Reading a nanobody interface, mutant by mutant

The target is a VOC family protein from a Dehalococcoidia bacterium, possibly a single domain of it. The binding site combines a strand, a helical stretch and nearby loops, and the binder is a nanobody.

Target sequence: MGEGIAPRRRIVTFEDLTSPYDIPSGGIFHFAMAVPDLPAAMDMLGPALNVDWTSIWSMTRKMNTPEGPTTDEMQAVYTRQGPPYVELVSGYGSGFFAADEGPRLHHVGYIVEDVRAEAERLEALGMTIWDLGPGSAFVTNAVGMTFEVMGPGIRQTLDEWFARPSD

Starting nanobody: QVQLQESGGGLVQAGGSLRLSCVASGRLSDTNNQVWFRQAPGKERKFVAAIIDDILIIAESVKGRFTISRDNAKNTVHLQMNSLKPEDTAVYYCHSRDKRKGGEYWGKGTQVTVSS

The predicted pose of the binder on its target:
């Protein structure tokens, strides 16, 4: 990518948009909150949003950060309603997914064909690549909004997650 | 053309350990993404663990006992099963998907039997 501002990119979707108020649904897959108490957040937000949750998944994520590789452990859950979905994550300690200072908006996620190309496009717009792996990237900015750029392989993970009975 | 081959099953006493392996060949060998399922007799197939790109996922029922890892040099994924219980008795299957075609591929399965 050059120094100039790249043309705005349409986020790929598998579904057509049919309303003048549609946000490109294929562009935003989910919003993620980092929460200190996952079951408590589910109990509060489920009724508030009129949503049901997937099963809780325990995940280990390898992150390739500017300070070197790290491994983060977290639990996560998605709303069954969407897209866009709401994800709740609860990370250990004070790592990238932690909510040790209270709940916060953590990231907005979307699926693309080429994670590296999209991460580089965002970098050309002035954002910072925080993590870049073969299947996903986290890209942050000065206003505090983090994007999770997800490759097509994440669909297999999501298919398995959503097929599961709720806890 | 595309093969998934499980190994490492067997009979073990409760509290014991087994290490399952799944080797992918053909076009799937380049992805090295795998999902493990198990199926007890008369029951539905259930998710156990997955390694997809840099994300490792483990079912809550086996968290702390099972771990999943990848050996990129051998195009092999391992499922380490510790502190085995009789309820872990099942046929264990590895599963992969061809990202380009979306097709699903399954191994033949390997029997794990945990005696009390």
């Amino acid at each position: 990518m050059g120094e100039g501002i790249a043309p705005r990119r349409r986020i790929v979707t598998f579904e057509d948009l049919t309303s003048p108020y549609d946000i490109p649904s294929g562009g935003i897959f989910h919003f993620a909150m980092a929460v200190p108490d996952l079951p408590a957040a589910m109990d509060m937000l489920g009724p508030a949003l009129n949503v049901d949750w997937t099963s809780i998944w325990s995940m280990t994520r390898k992150m390739n950060t500017p300070e070197g590789p790290t491994t983060d452990e977290m639990q996560a859950v998605y709303t069954r309603q969407g897209p866009p979905y709401v994800e709740l994550v609860s990370g250990y300690g004070s790592g990238f997914f932690a909510a040790d200072e209270g709940p916060r908006l953590h990231h907005v996620g979307y699926i693309v064909e080429d994670v590296r190309a999209e991460a580089e496009r965002l970098e050309a717009l002035g954002m910072t690549i925080w993590d870049l792996g073969p299947g996903s990237a986290f890209v942050t900015n000065a206003v505090g909004m983090t994007f999770e750029v997800m490759g097509p392989g994440i669909r297999q993970t999501l298919d398995e997650w959503f097929a599961r009975p709720s806890d | 053309q595309v093969q998934l081959q499980e190994s490492g099953g067997g009979l073990v006493q409760a509290g014991g350990s087994l290490r399952l392996s799944c080797v992918a060949s053909g076009r799937l060998s380049d992805t090295n993404n795998q999902v493990w399922f198990r199926q007890a007799p008369g029951k539905e197939r259930k998710f156990v663990a997955a390694i997809i790109d840099d994300i490792l996922i483990i079912a809550e029922s086996v968290k702390g006992r099972f771990t999943i890892s990848r050996d990129n040099a051998k195009n092999t994924v391992h499922l380490q099963m510790n502190s085995l219980k009789p309820e872990d008795t099942a046929v264990y299957y590895c599963h992969s998907r061809d990202k380009r075609k979306g097709g699903e591929y399954w191994g033949k399965g390997t029997q794990v039997t945990v005696s009390s």

Numbering runs sequentially along each chain, without an antibody scheme. All structures here are modeled, and every verdict on binding is a prediction drawn from them, not a measurement.

Initially, the binder's CDR2 loop lies along a target strand, with Asp54, Leu56 and Ile58 making backbone hydrogen bonds to the target's Lys62, Thr60 and Ser58. Each mutant is built from and compared with the best design so far, called the reference. Replacements are always in the binder.

What happens with I52V and I58E, both in CDR2? Predicted affinity falls. The binder's Ile52 rests against the target's Gln156 and Thr157, and Ile58 pairs with the strand, but the mutant has no reliable pose. Either the smaller valine or the new charge could be responsible.

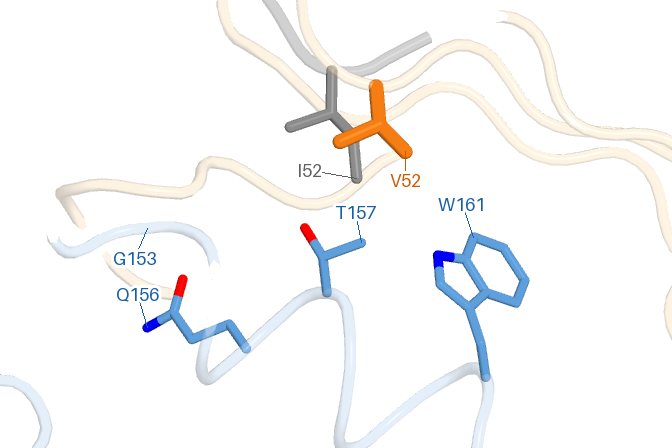
I52V near the target's Gly153, Gln156, Thr157 and Trp161, with the old side chain gray, the new one orange and target residues blue. These views use one predicted model apiece and draw its polar contacts as dashes; the text follows the consensus of the predictions, so the two can differ.

How do D54E and I57N fare? The mutant is less likely to bind, by the model, and its placement is uncertain. Glutamate lengthens a side chain beside the target's Lys62 and Pro134. Asparagine puts a polar group where isoleucine touches the target's Trp57 and Met59, plausibly a poor match for those greasy neighbors.

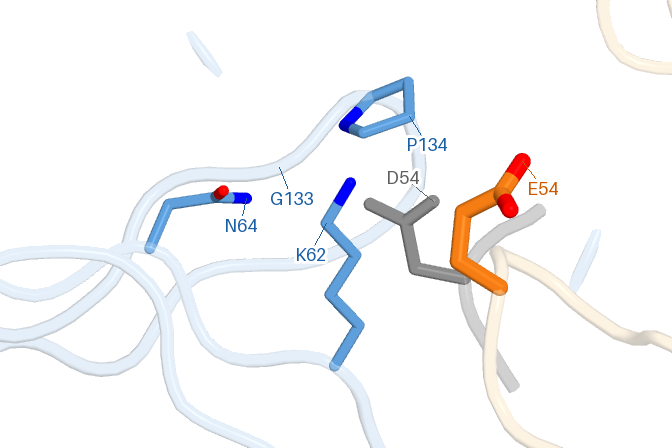
D54E, overlaid on the earlier pose, near the target's Lys62 and Pro134.

What about D54K with H95Q in CDR3? This pair is expected to hurt, and again no trustworthy pose emerges. Lysine brings a positive charge toward the target's Lys62, which may repel it, while the binder's His95 only grazes the target's Gln156 and Glu160 to begin with.

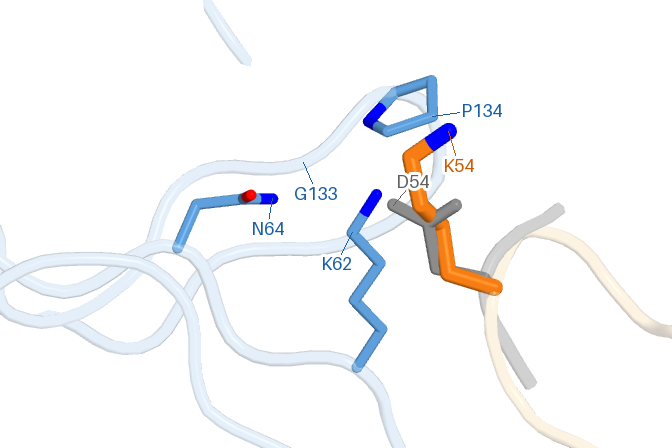
D54K, overlaid on the earlier pose, near the target's Lys62 and Pro134.

Do L56Y and K99I make a difference? Predicted affinity holds about level, so the starting design remains the reference. Tyr56 keeps the backbone bond to the target's Thr60 and adds contact with Lys62. In CDR3, Ile99 touches the target's Gly153 as lysine does, while the binder's Ile52 loses touch with Gln156.

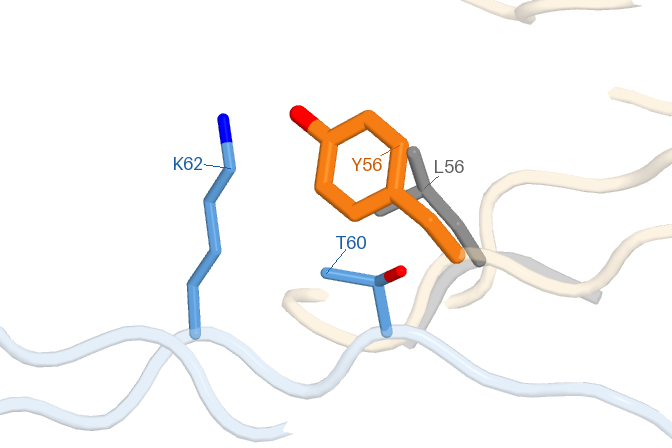
L56Y beside the target's Thr60 and Lys62.

What follows from I52Q and K99M? Predicted affinity rises sharply, and this mutant becomes the reference. The pose shifts: Gln52 gives up isoleucine's helix contacts, while Met99 forms a backbone bond with the target's Gly153 and lies against Ile154 and Thr157. The binder's Val35 and Phe37 now reach the target's Trp161, although its Arg97 loses a salt bridge to Asp159. The new nonpolar packing may explain the gain, but neither replacement can claim it alone.

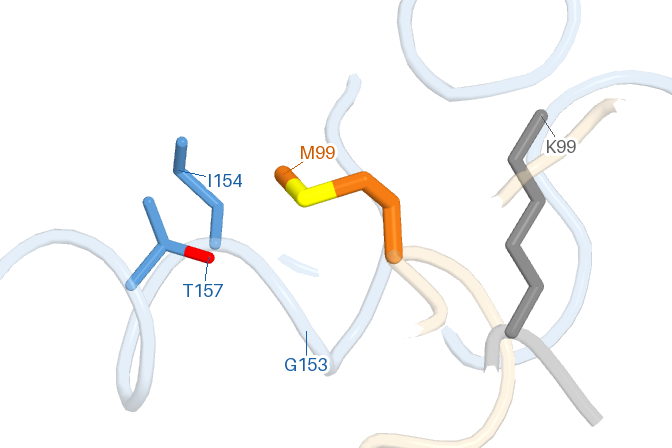
K99M near the target's Gly153, Ile154 and Thr157, with the old binder overlaid on the new pose.

And N33F in CDR1, together with D54N? The pair is computed to be favorable and is carried forward. Asn33 only brushes the target's Trp161, whereas Phe33 packs against it, a natural pairing of aromatic side chains. Asn54 keeps its strand bond and adds a second hydrogen bond to the backbone of the target's Lys62. Either could contribute.

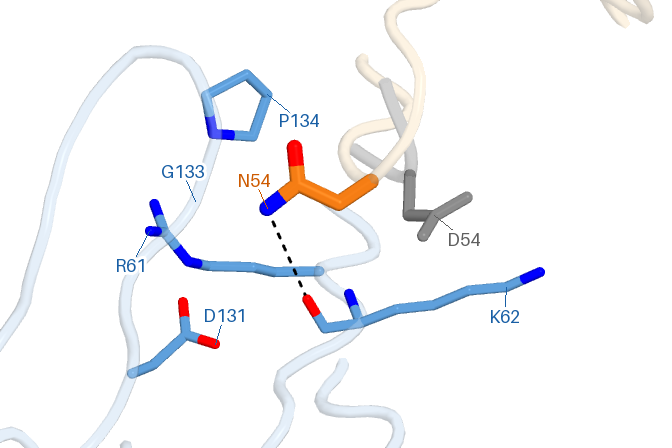
D54N among the target's Arg61, Lys62, Asp131 and Pro134.

Where do Q52N and I58Y lead? This mutant is expected to be a stronger binder and takes over as the reference. The contacts do not show why: position 52 hardly meets the target with either side chain, and Tyr58 makes the same backbone bond to the target's Ser58 as isoleucine.

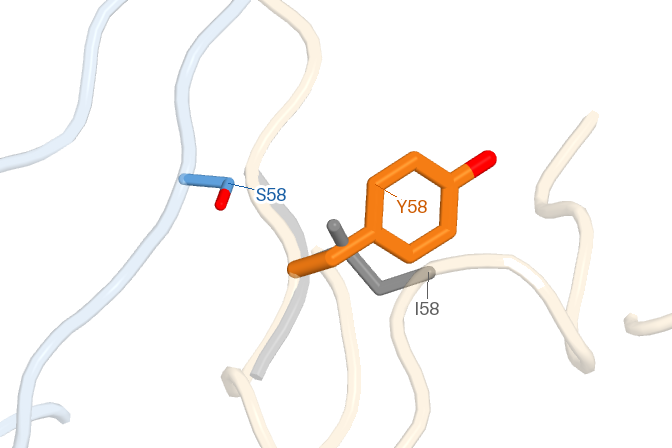
I58Y opposite the target's Ser58.

How does the strand pairing respond to L56T and I57M? The model sees little change in binding, and the reference stands. Thr56 retains the backbone bond to the target's Thr60 but packs less against it. Met57 still covers the target's Trp57 and Met59, exchanging Phe162 for Trp161, so one hydrophobic side chain seems able to stand in for another.

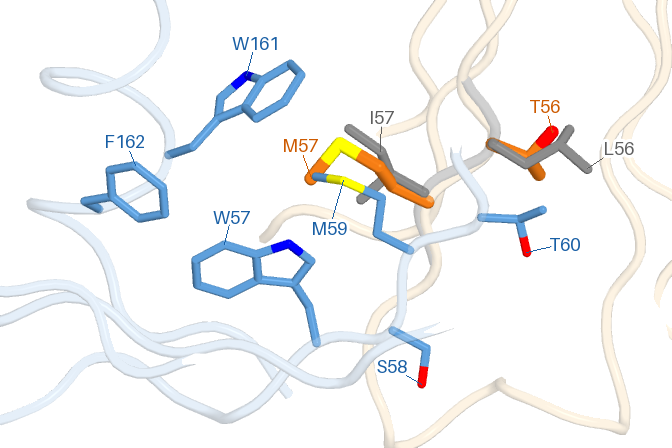
I57M and L56T with the target's Trp57, Met59, Thr60, Trp161 and Phe162.

What do T31D in CDR1 and G102A in CDR3 bring? They are computed to be unfavorable. Position 31 still touches the target's Pro134, and position 102 still skims Gln156. A charge against proline's nonpolar ring may be costly, though the contacts themselves offer no explanation.

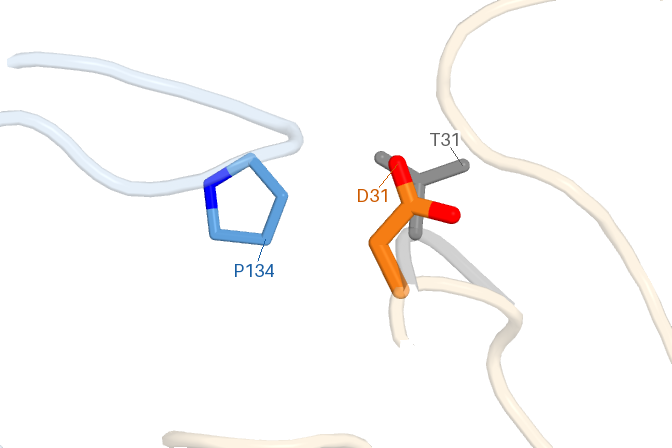
T31D next to the target's Pro134.

What if G102A comes with R97L instead? Predicted affinity stays roughly the same, and neither is kept. The binder's Arg97 has a hydrogen bond to the target's Gln156 and a salt bridge to Glu160. Leucine gives up both but packs on Gln156 and Trp161, perhaps compensating, while Ala102 meets the target's Pro152. Since G102A is tolerated here, T31D is the likelier cause of the previous drop.

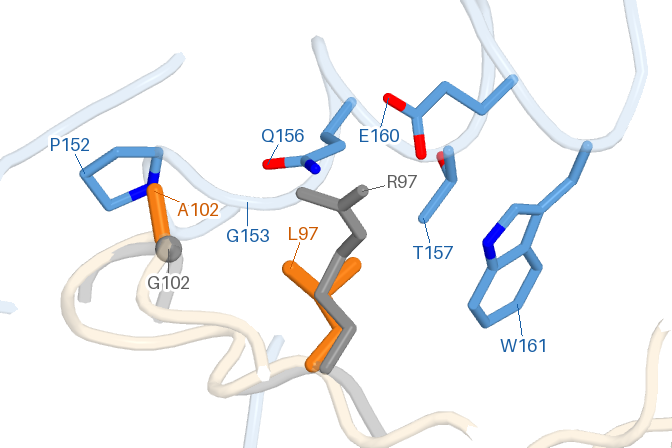
R97L and G102A near the target's Pro152, Gln156, Glu160 and Trp161.

How about L28I, N54D, L56I and R97L together? The mutant is about as likely to bind, by the model, leaving the reference in place. Position 28 has no lasting target contact, and Leu97 repeats its trade. Asp54 and Ile56 shed side-chain contacts but keep their backbone bonds to the target's Lys62 and Thr60, suggesting that those bonds matter more.

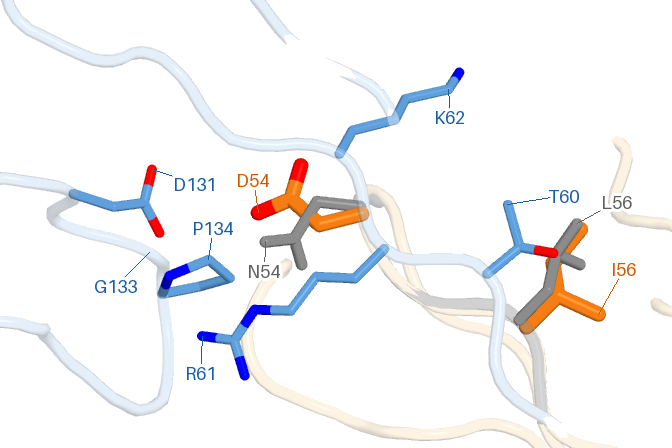
N54D and L56I along the target's Thr60, Arg61 and Lys62.

What comes of N54W and Y58L? A weaker binder is expected. Both positions keep their strand bonds, but Trp54 loses asparagine's extra hydrogen bond and packing with the target's Lys62. Aspartate loses those too in the previous mutant without a predicted cost, so tryptophan's bulk or the missing tyrosine is a better suspect.

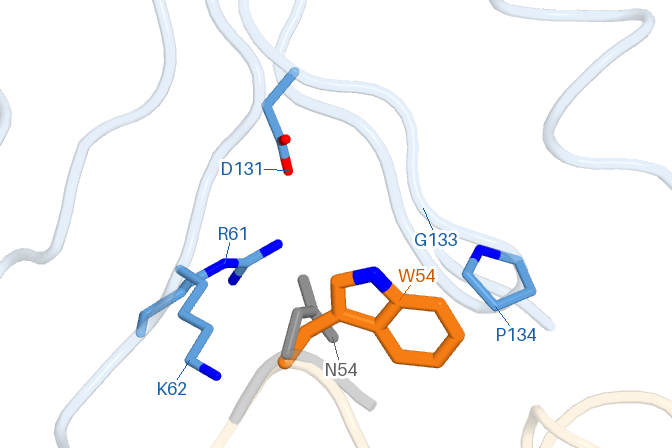
N54W near the target's Lys62, Asp131 and Pro134.

And if Y58L is paired with A50P? Predicted affinity falls steeply, and the model finds no dependable pose. In the reference, the binder's Ala50 sits against the target's Trp161. Proline restricts the backbone and removes a hydrogen-bond donor, so it may distort the start of CDR2, although Y58L could share the blame.

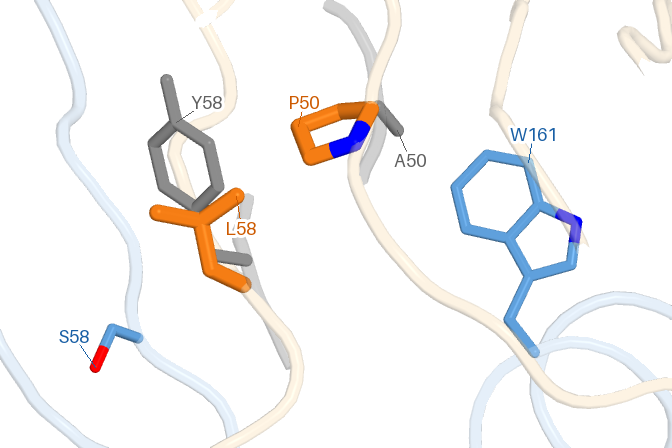
Y58L and A50P, overlaid on the earlier pose, with the target's Ser58 and Trp161.

What is the effect of N54T, I55V, I57V and R97V? They are computed to be about neutral and are not carried forward. Thr54 keeps the strand bond to the target's Lys62. Val55 and Val57 lose the target's Arg61 and Phe162, respectively, but both still cover Met59, and Val57 keeps Trp57. Val97 touches the target's Gln156 without a salt bridge, which again appears dispensable.

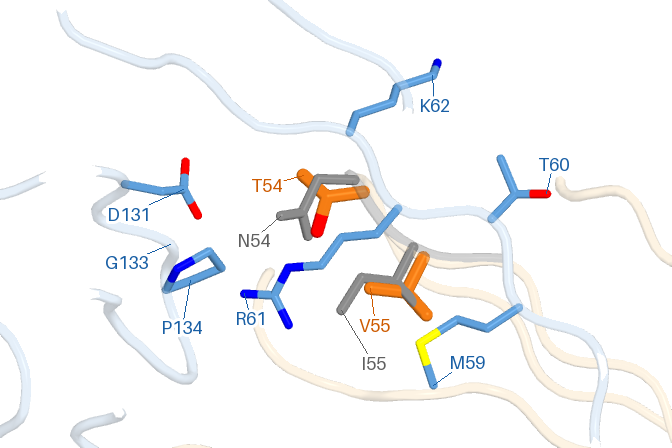
N54T and I55V near the target's Met59, Arg61 and Lys62.

How do V35K in CDR1 and Y58H turn out? The mutant is far less likely to bind, by the model. Lys35 gains a hydrogen bond to the target's Thr157 and a salt bridge to Glu160, and His58 keeps the strand bond. But the pose shifts, and binder positions 33, 35, 37 and 50 all lose the target's Trp161. The new polar bonds apparently cannot repay the loss of that hydrophobic cluster.

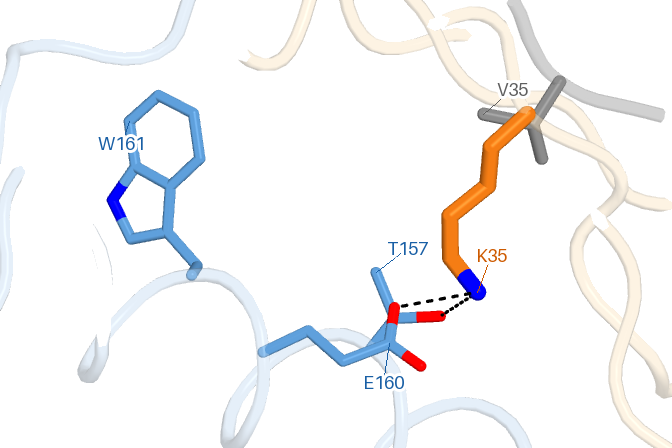
V35K with the target's Thr157, Glu160 and Trp161.

What about two serines, F33S and Y58S? These are expected to hurt. Ser33 scarcely reaches the target's Trp161, where phenylalanine packs against it. The binder's Ser58 keeps its backbone bond, while contacts fade at binder positions 54, 56 and 99. Lost aromatic packing is a plausible cause, though the two replacements cannot be separated.

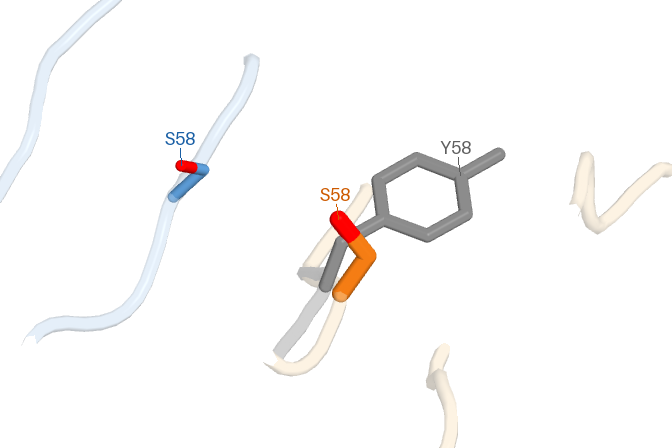
Y58S opposite the target's Ser58.

What happens with D53V, L56T, M99P and R100N? Predicted affinity rises, making this mutant the reference. Val53 sets a nonpolar side chain against the target's Pro134, which aspartate only grazes. Pro99 keeps the backbone bond to the target's Gly153 and now rests on Gly135. Thr56 and Asn100 preserve bonds to the backbone of the target's Thr60 and Pro134, and the binder's Arg97 gains a hydrogen bond to Thr157. Snugger loop packing may outweigh the contacts Asn54 loses with the target's Lys62, but no single replacement is isolated.

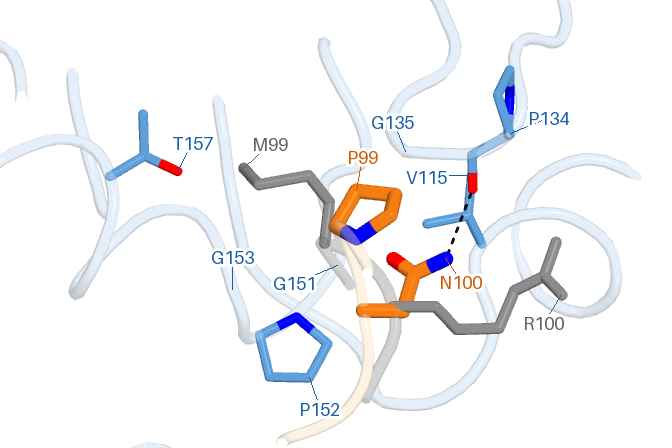
M99P and R100N near the target's Pro134, Gly135, Gly153 and Thr157.

That mutant is the best overall, with a confidently modeled interface and a predicted affinity far above the starting design's. It carries N33F, I52N, D53V, D54N, L56T, I58Y, K99P and R100N.

Final nanobody: QVQLQESGGGLVQAGGSLRLSCVASGRLSDTNFQVWFRQAPGKERKFVAAINVNITIYAESVKGRFTISRDNAKNTVHLQMNSLKPEDTAVYYCHSRDPNKGGEYWGKGTQVTVSS

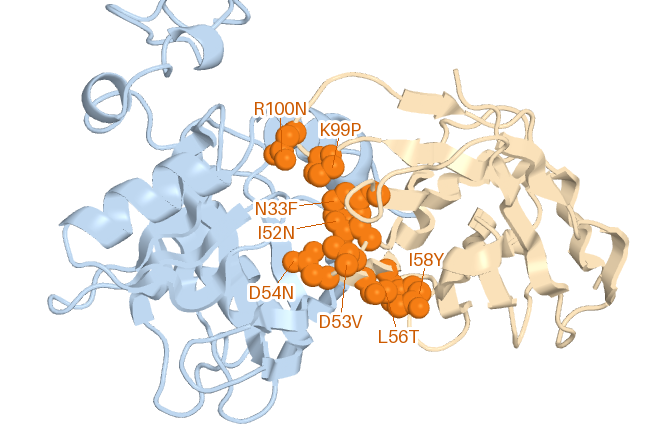
The final complex, with the target pale blue, the binder pale orange and side chains that differ from the start as orange spheres.

For this target, the predictions favor a nonpolar cluster around its Trp161, built from the binder's Phe33, Val35, Phe37, Phe47 and Ala50. They also favor backbone pairing of binder positions 54, 56 and 58 with the target's strand, with hydrophobic side chains at 55 and 57 over its Met59 and Trp57. Position 54 accepts compact asparagine, aspartate or threonine, and 56 is permissive. Tyrosine is preferred at 58, though that evidence always involves a second replacement.

The best designs use uncharged binder residues at 31 and, in the final one, 53 against the target's Pro134, and methionine or proline at 99 bonded to its Gly153. A salt bridge from binder position 97 looks optional. With the caveat that each is tested alongside another change, the predictions discourage lysine at 35, proline at 50, serine at 33, aspartate at 31, asparagine at 57, and long or bulky side chains at 54.